The target was a head-tail adaptor protein from Alphaproteobacteria: MAVLTMTMMKAGAMRHQITLERMTETVQPSGAVTQIWASYATPRAEVVQQELTDYLSGAGEGTTGTIAFRLWYVPNVSTADRITYNGATYAISGVLEIANGRGLEIRAVTQ

The starting binder was a nanobody (VHH) of 113 residues: QVQLVESGGGLVQPGRSLRLSCAASGYTIRLAEMAWYRQAPGKQRELVASITFNGTTKYADSVKGRFTISRDNGKNTVYLQMNSLKPEDTAVYYCNVIGFPYWGQGTQVTVSS

In silico complex, binder last:
């Protein structure tokens, strides 16, 4: 019963590398807005949930895939950020602080 | 395991008030967008109110001006203050972390004379 709460964070399960990216905007002299996504962290993460059929069908069918990661705490992650993982880009849909603030669970959807 | 426990429901007369609480364990709500949903018999679960991590709130039209969602990150708890209750507010109320499949058992609110 209580064991599940104590085992949410497993360092040995964090064998995937993800990239956290944040967007900034620059306004060119012409008035055009340029958006730049820059990496700010490359933590190891556990993949705790993904919908495999959505990945395969969403590429050509307009459906989206979902994925969830658990990782040690990284400051200032928000739903305005995105994740790059295994060559795909994911919009962060939710951020949850777990393990008494020592970790994060992030849920994301393909872009 | 993440747990959400709703409390504060009950049987009340129309026009009265109730305050619901949602206590979270296994995680902290500091970064989470939290929501209250309700489900009346024979109806689909509907969003009642939500609150972002920095305090921005949204409400269903049916409860605007009567209900207030709030959060206390220090107590790891989300509240729903329900004023001017009507019979149509009768439902089981659930809290949830938006974007996550974590739900509590709910708390029953019954508004009748």
């Amino acid at each position: 019963m209580a064991v599940l709460t104590m085992t949410m964070m497993k360092a040995g399960a964090m064998r995937h590398q993800i990239t956290l990216e944040r967007m900034t905007e620059t306004v060119q002299p012409s008035g055009a807005v340029t958006q730049i996504w820059a990496s700010y962290a490359t933590p190891r993460a556990e993949v705790v949930q993904q919908e495999l059929t959505d990945y395969l069908s969403g590429a050509g069918e307009g459906t989206t895939g979902t994925i969830a990661f658990r990782l040690w705490y990284v400051p200032n992650v928000s739903t305005a950020d995105r994740i790059t993982y295994n060559g795909a880009t994911y919009a962060i849909s939710g951020v949850l602080e777990i393990a008494n603030g020592r970790g994060l669970e992030i849920r994301a959807v393909t872009q | 395991q993440v747990q959400l426990v709703e409390s504060g429901g009950g049987l009340v007369q129309p026009g009265r008030s109730l305050r619901l609480s949602c206590a979270a364990s296994g995680y902290t709500i500091r970064l989470a967008e939290m929501a209250w949903y309700r489900q009346a018999p024979g109806k689909q679960r509907e969003l009642v109110a939500s609150i972002t991590f920095n305090g921005t709130t949204k409400y269903a039209d049916s409860v605007k001006g009567r209900f207030t969602i709030s959060r206390d990150n220090g107590k790891n708890t989300v509240y729903l203050q329900m004023n001017s209750l009507k019979p149509e507010d009768t439902a089981v109320y659930y809290c949830n972390v938006i974007g996550f499949p974590y739900w509590g058992q709910g708390t029953q609110v019954t508004v009748s004379s």

The site centred on the target strand running from S93 to I98 and a second strand carrying L104, E105 and R107, bordered by loop residues L4 to T7, Y73, T79 and A99. Residues are numbered sequentially along each chain, not by an antibody scheme. All structures and outcomes reported here were computed from a structural model and, however plausible, have not been checked by measurement.

In the binder's starting CDR1, Y27 lay against target L96 and I98, T28 hydrogen-bonded to target E97 through backbone and side chain, and L31 touched target V95. Binder R30 formed a salt bridge with target E97 and a hydrogen bond to Y73. In CDR3, F100 covered target G94, V95, L96, E105 and R107, P101 rested on R107, and Y102 contacted L96 while hydrogen-bonding to E105. Each trial applied one or more swaps to the working design, meaning the best binder so far, and was compared with it.

Trial 1, T28S, was predicted to leave affinity essentially unchanged. Serine kept threonine's backbone and side-chain hydrogen bonds to target E97 and also settled against that residue. Both side chains carry a hydroxyl, so the threonine methyl apparently mattered little in this pose. The starting sequence remained the working design.

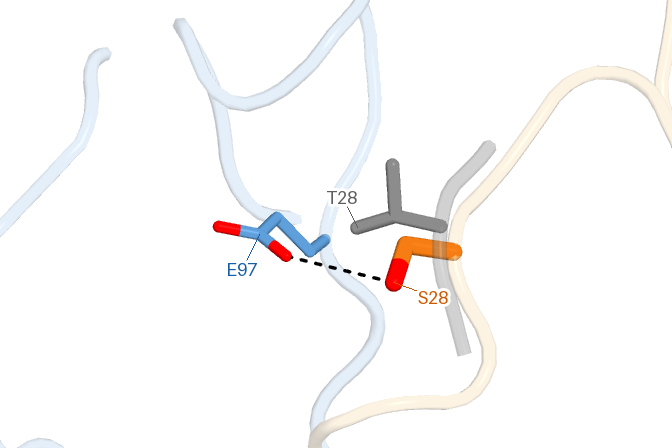
The T28S swap beside target E97, with the old side chain in gray, the new one in orange and the target in blue. Dashes in these pictures mark polar contacts in a single prediction; the discussion ignores those that don't recur across predictions.

In trial 2, Y27D was expected to enhance affinity greatly. Where tyrosine had lain against target L96 and I98, aspartate contacted M6, T7 and I98 and hydrogen-bonded to the backbone and side chain of T7. The pose shifted: the backbone of binder Q1 also bonded to target T7, binder V2 met target L96, and binder T28 leaned on target E97. Hydrogen bonds from T28 to target E97 and from binder Y102 to target E105 were lost. A short carboxylate can accept hydrogen bonds from a backbone amide and a threonine hydroxyl, and this hold on the target's N-terminal loop probably outweighed the losses. Y27D was carried forward.

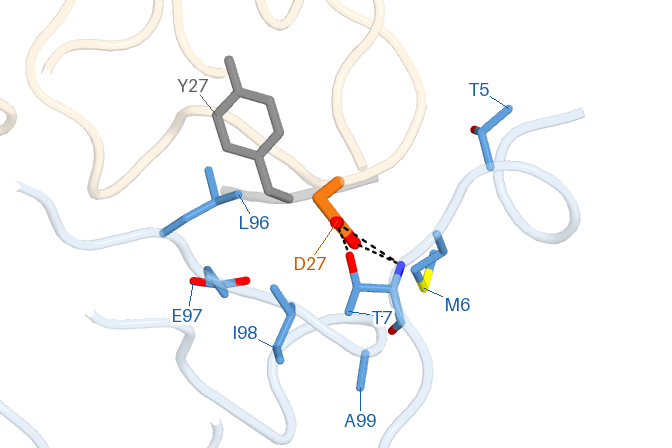
The Y27D swap among target T5, M6, T7, L96 and I98.

Trial 3 combined T28S and E33N in CDR1, and the pair was predicted to stabilize the complex. Threonine had pressed against target E97, whereas serine only grazed L96 and E97. Position 33 stayed at the fringe of target T79, and binder D27 gained contact with target L96. A smaller residue at 28 may have let the loop settle, or removing a negative charge may have helped, but neither swap was tested alone in this background. Both joined Y27D in the working design.

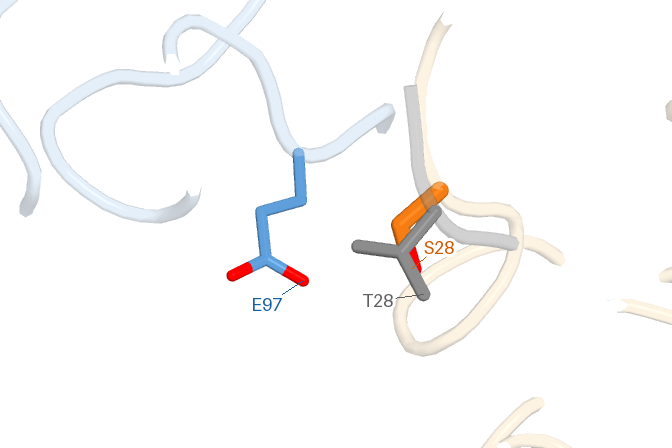
The T28S swap of trial 3, shown with target E97.

L31Y, in trial 4, was expected to reduce affinity sharply. Leucine at this CDR1 position had rested on target E97. Tyrosine kept that contact and reached target Y73, touching it and forming a hydrogen bond. These added contacts did not explain the loss, although the long, rigid ring may have been hard to accommodate. Leucine was retained.

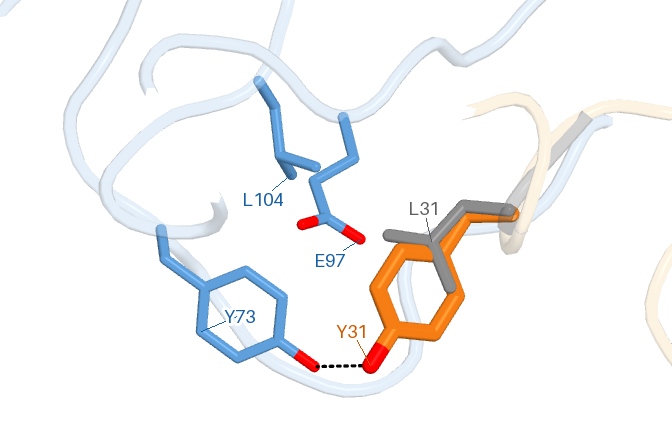
The L31Y swap with target Y73, E97 and L104.

Trial 5 paired L31I with F100Y and was predicted to destabilize the complex severely. Isoleucine extended the contact at 31 from target E97 to V95 and L96. Tyrosine kept most of phenylalanine's footprint, but hydrogen-bonded to the backbone of target E105 instead of lying against that residue. The backbone of binder G99 gained a bond to target R107, while binder P101 lost its contact there. The added hydroxyl may have displaced CDR3, though the cost could not be assigned to either swap. Neither was kept.

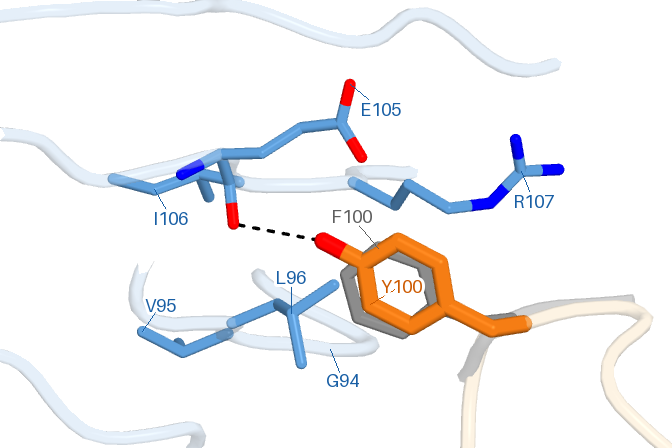
The F100Y swap with target G94 to L96 and E105 to R107.

For G99A in trial 6, no appreciable change in affinity was expected. Glycine in CDR3 had only skimmed target S93, G94 and R107, and the new methyl group sat against S93. There seemed to be room for a very small side chain but little to gain from it, so glycine stayed.

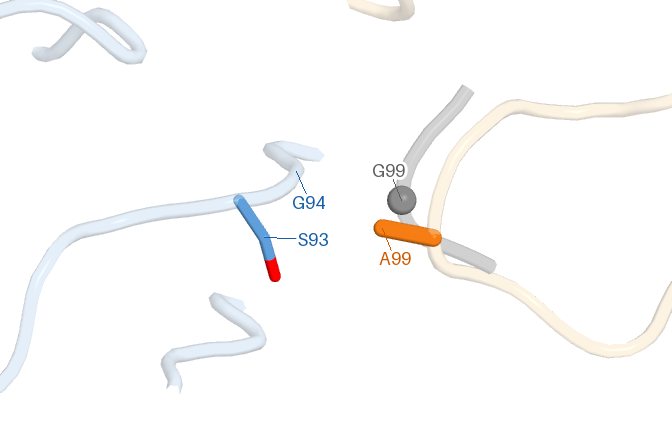
The G99A swap next to target S93 and G94.

Trial 7 introduced Y102W, which was predicted neither to stabilize nor to destabilize the complex. Tyrosine by now lay at the edge of target L96, E105 and R107, and the larger indole made firmer contact with L96. Extra hydrophobic surface at this margin appeared to bring no net benefit, and the working design was unchanged.

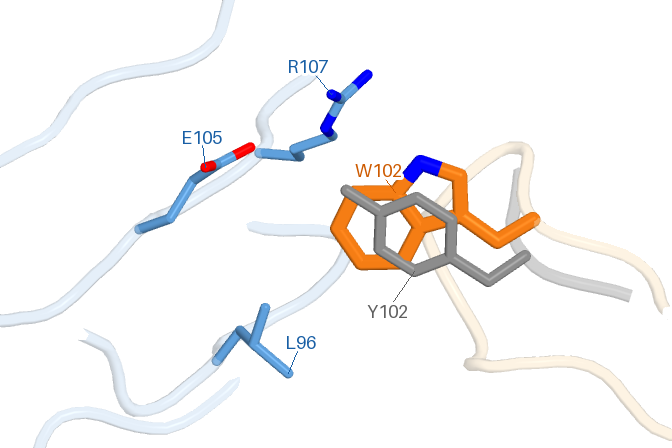
The Y102W swap with target L96, E105 and R107.

In trial 8, G26W was expected to reduce affinity. Glycine in CDR1 had brushed target L4, T5 and M6, whereas tryptophan lay across them and hydrogen-bonded to the L4 backbone. Binder S28 gained contact and a backbone hydrogen bond with target E97, and binder L31 reached target V95, but binder D27 lost its close fit against target M6 and T7. The bulky residue probably won its contacts at its neighbour's expense, and it was not adopted.

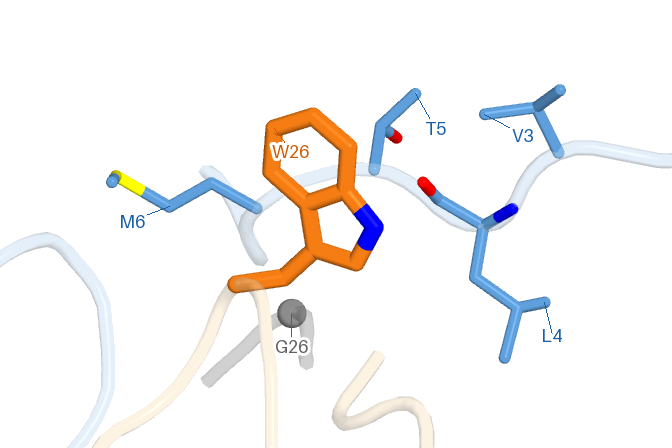
The G26W swap alongside target V3, L4, T5 and M6.

G99P, tested in trial 9, was predicted to destabilize the complex strongly. Proline pressed on target S93 and R107, which glycine had scarcely reached, and binder S28 and L31 made the same gains as in trial 8. However, binder P101 came away from target R107 and binder D27 from target L96. Proline's ring adds bulk and restricts the backbone, which may have reshaped CDR3. The working design kept glycine.

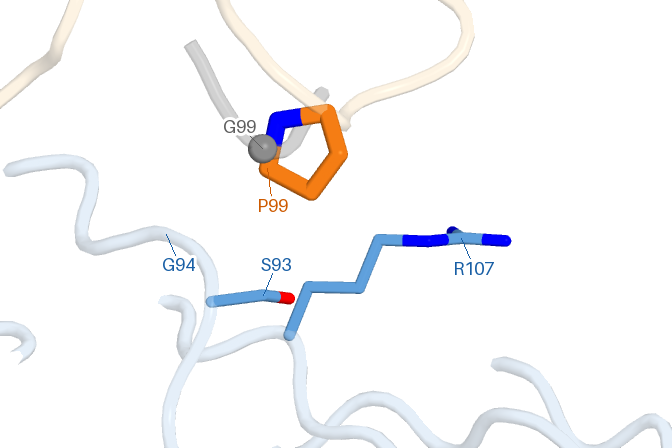
The G99P swap with target S93, G94 and R107.

Trial 10 made S28D and N33W together, and a large reduction in affinity was expected. Serine had lightly touched target L96 and E97, as asparagine had T79. The variant could not be placed reliably on the target, so its contacts were unknown. Repulsion between aspartate and target E97, or the bulk of tryptophan, were possible causes only. Both swaps were dropped.

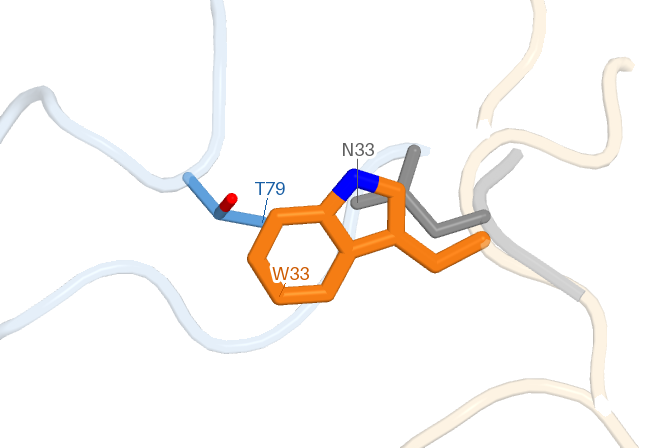
The N33W swap near target T79, with the variant laid onto the working design's pose.

With N33S and P101Y, trial 11 was predicted to destabilize the complex substantially. Position 33 lost its faint contact with target T79, and tyrosine at 101 only glanced off target R107, where proline had sat closely. Losing proline's fit and its constraint on CDR3 was a plausible cause, but the serine could also have contributed. Neither swap was carried forward.

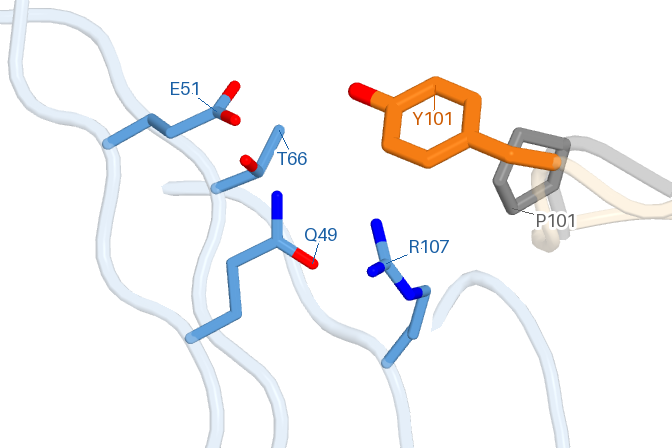
The P101Y swap with target Q49, E51, T66 and R107.

Trial 12, L31P with Y102A, was expected to reduce affinity steeply. Leucine had contacted target E97 and tyrosine had bordered L96, E105 and R107, but no dependable binding arrangement emerged for the variant. Proline removes a backbone hydrogen-bond donor and could have distorted CDR1, while alanine removed a ring that may have supported CDR3. These effects could not be separated, and the pair was discarded.

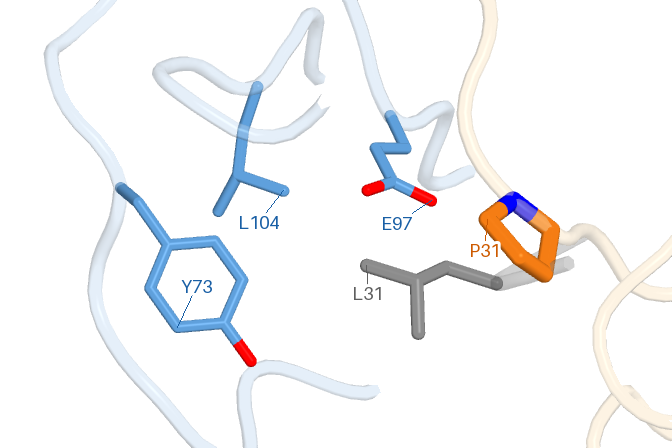
The L31P swap near target Y73, E97 and L104, with the variant laid onto the working design's pose.

In trial 13, G99T was predicted to destabilize the complex. Like alanine, threonine turned a marginal contact with target S93 into a close one. Here, though, binder P101 lost target R107, while binder L31 gained target V95. The branched side chain probably exceeded the room available and nudged CDR3, so glycine was again retained.

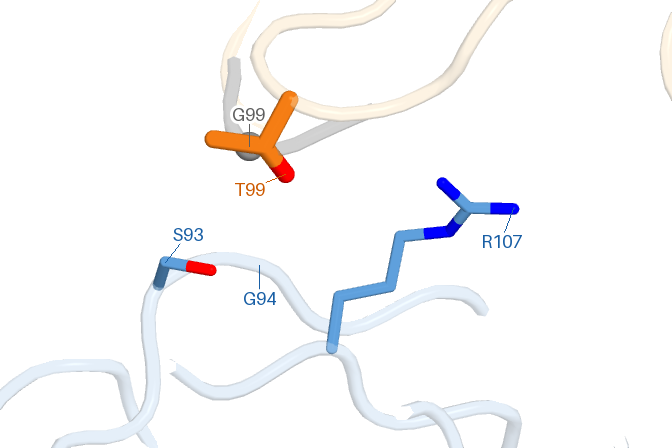
The G99T swap with target S93, G94 and R107.

Trial 14 joined L31F to G99D, a combination expected to reduce affinity greatly. Phenylalanine spread beyond target E97 to Y73, V95 and L104, and aspartate met target S93 with a hydrogen bond that glycine had lacked. Binder P101 once more parted from target R107. The result echoed both the aromatic swap at 31 and the larger residues at 99, so either could have been responsible. Neither was kept.

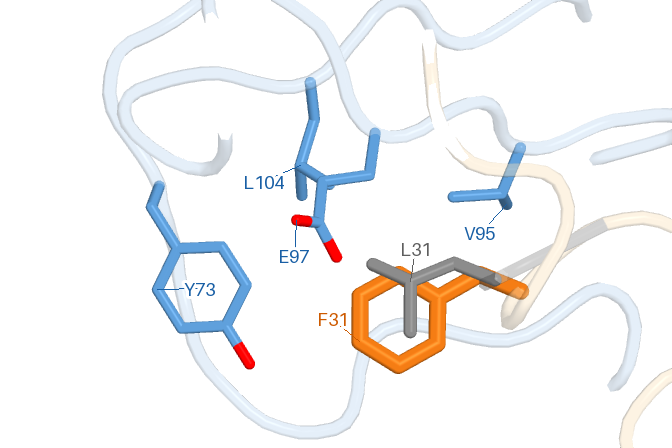
The L31F swap among target Y73, V95, E97 and L104.

D27F, in trial 15, was predicted to destabilize the complex severely. Of aspartate's partners, phenylalanine kept only target L96, giving up M6, I98 and the hydrogen bonds to T7. In the shifted pose, binder Q1 exchanged its bond to target T7 for contact with M6, and binder V2 left target L96. Binder S28 bonded to the backbone of target E97 and binder Y102 met target L96, but this apparently could not replace the polar anchor. Aspartate stayed.

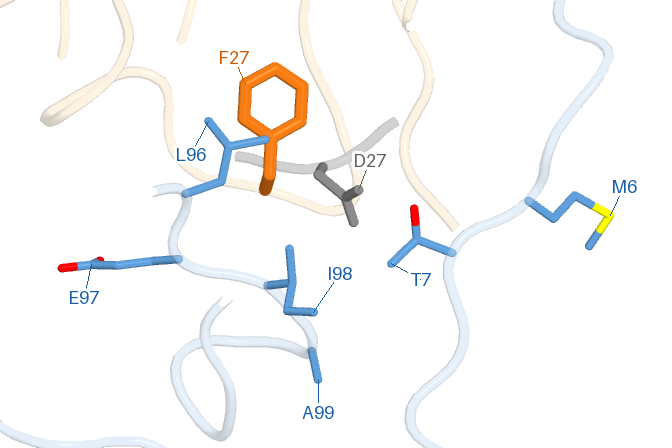
The D27F swap with target M6, T7 and L96 to A99.

Trial 16 combined D27Y with T56S and was expected to reduce affinity by a wide margin. Tyrosine, like phenylalanine, contacted only target L96 and lacked aspartate's hydrogen bonds to T7. Binder S28, L31 and Y102 gained contacts with target E97, V95 and L96, respectively. Position 56 in CDR2 made no persistent contact before or after, so, given trials 2 and 15, the reversion at 27 was the likelier cause. The pair was set aside.

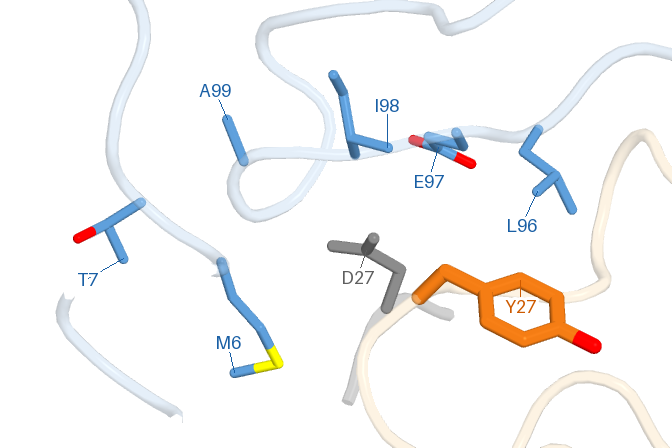
The D27Y swap with target M6, T7 and L96 to A99.

In trial 17, G26F was predicted to destabilize the complex. Phenylalanine rested on target L4 and T5, which glycine had only brushed. As with tryptophan, binder S28 and L31 drew closer to the target strand while binder D27 lost its fit against target M6 and T7. The repetition suggested that a large ring at 26 disturbed the seating of D27, and glycine was kept.

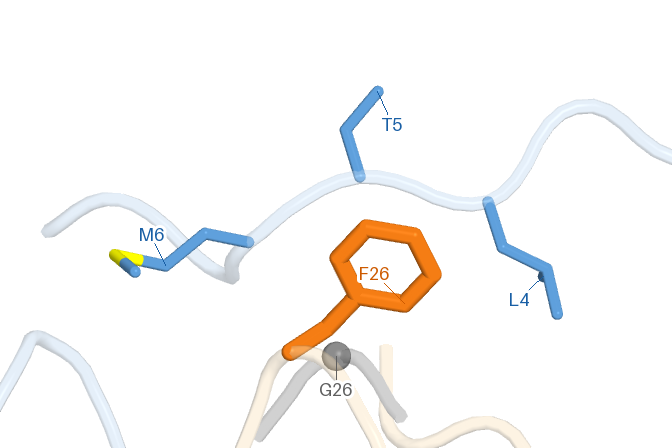
The G26F swap alongside target L4, T5 and M6.

Trial 18, L31I with Y102D, was expected to reduce affinity. Isoleucine contacted target E97 as leucine had, while aspartate at 102 lost tyrosine's light contacts with target L96, E105 and R107. The pose shifted, and binder Q1 and D27 lost their hydrogen bonds to target T7. D27 instead touched target E97 and bonded to the backbone of target A99 and N100. These partners seemed a poorer substitute, although the shift could not be traced to one swap. Neither was adopted.

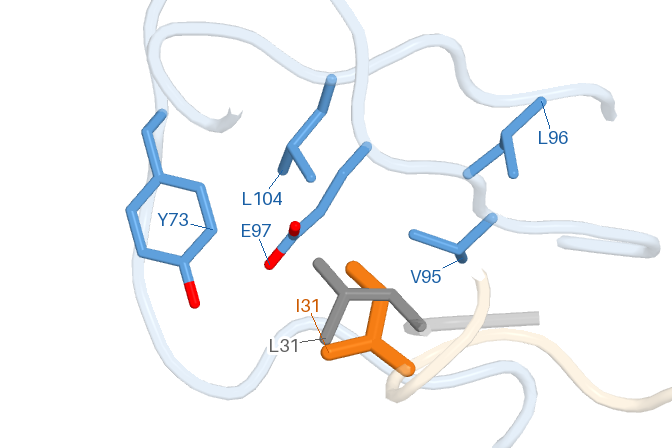
The L31I swap with target Y73, V95, L96, E97 and L104.

The best design overall was that of trial 3, carrying Y27D, T28S and E33N. Its interface was modelled with confidence, and together its swaps were expected to enhance affinity greatly over the start. Its sequence was: QVQLVESGGGLVQPGRSLRLSCAASGDSIRLANMAWYRQAPGKQRELVASITFNGTTKYADSVKGRFTISRDNGKNTVYLQMNSLKPEDTAVYYCNVIGFPYWGQGTQVTVSS

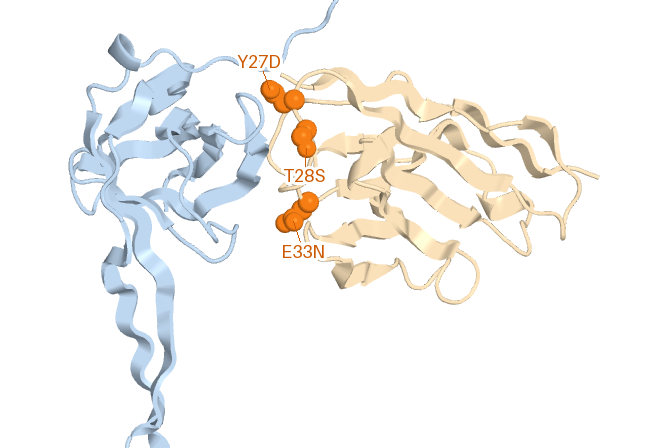
The whole final complex, with the target in pale blue, the binder in pale orange and the side chains that differ from the start as orange spheres.

The predictions favored a binder that held the target's N-terminal loop and its strands together. At binder position 27 they preferred aspartate, a short hydrogen-bond acceptor for target T7, supported by framework Q1, V2 and Q3 against target T7, L96 and L4, respectively. On the strands, the binder's aromatic F100 covered target G94 to L96, E105 and R107, its compact P101 rested on R107, and its positive R30 and aliphatic L31 met E97. Of these, R30 was never varied, and F100 and P101 were changed only alongside other swaps. Binder position 26 was best left as glycine, 99 accepted glycine or alanine, 102 accepted tyrosine or tryptophan, and S28 and N33 were favored as a pair.

The predictions disfavored aromatic rings at binder positions 26, 27 and 31, the residues larger than alanine tried at 99, and changes that loosened binder D27 from target T7 or binder P101 from target R107. New contacts elsewhere did not improve predicted affinity when either of those was disturbed.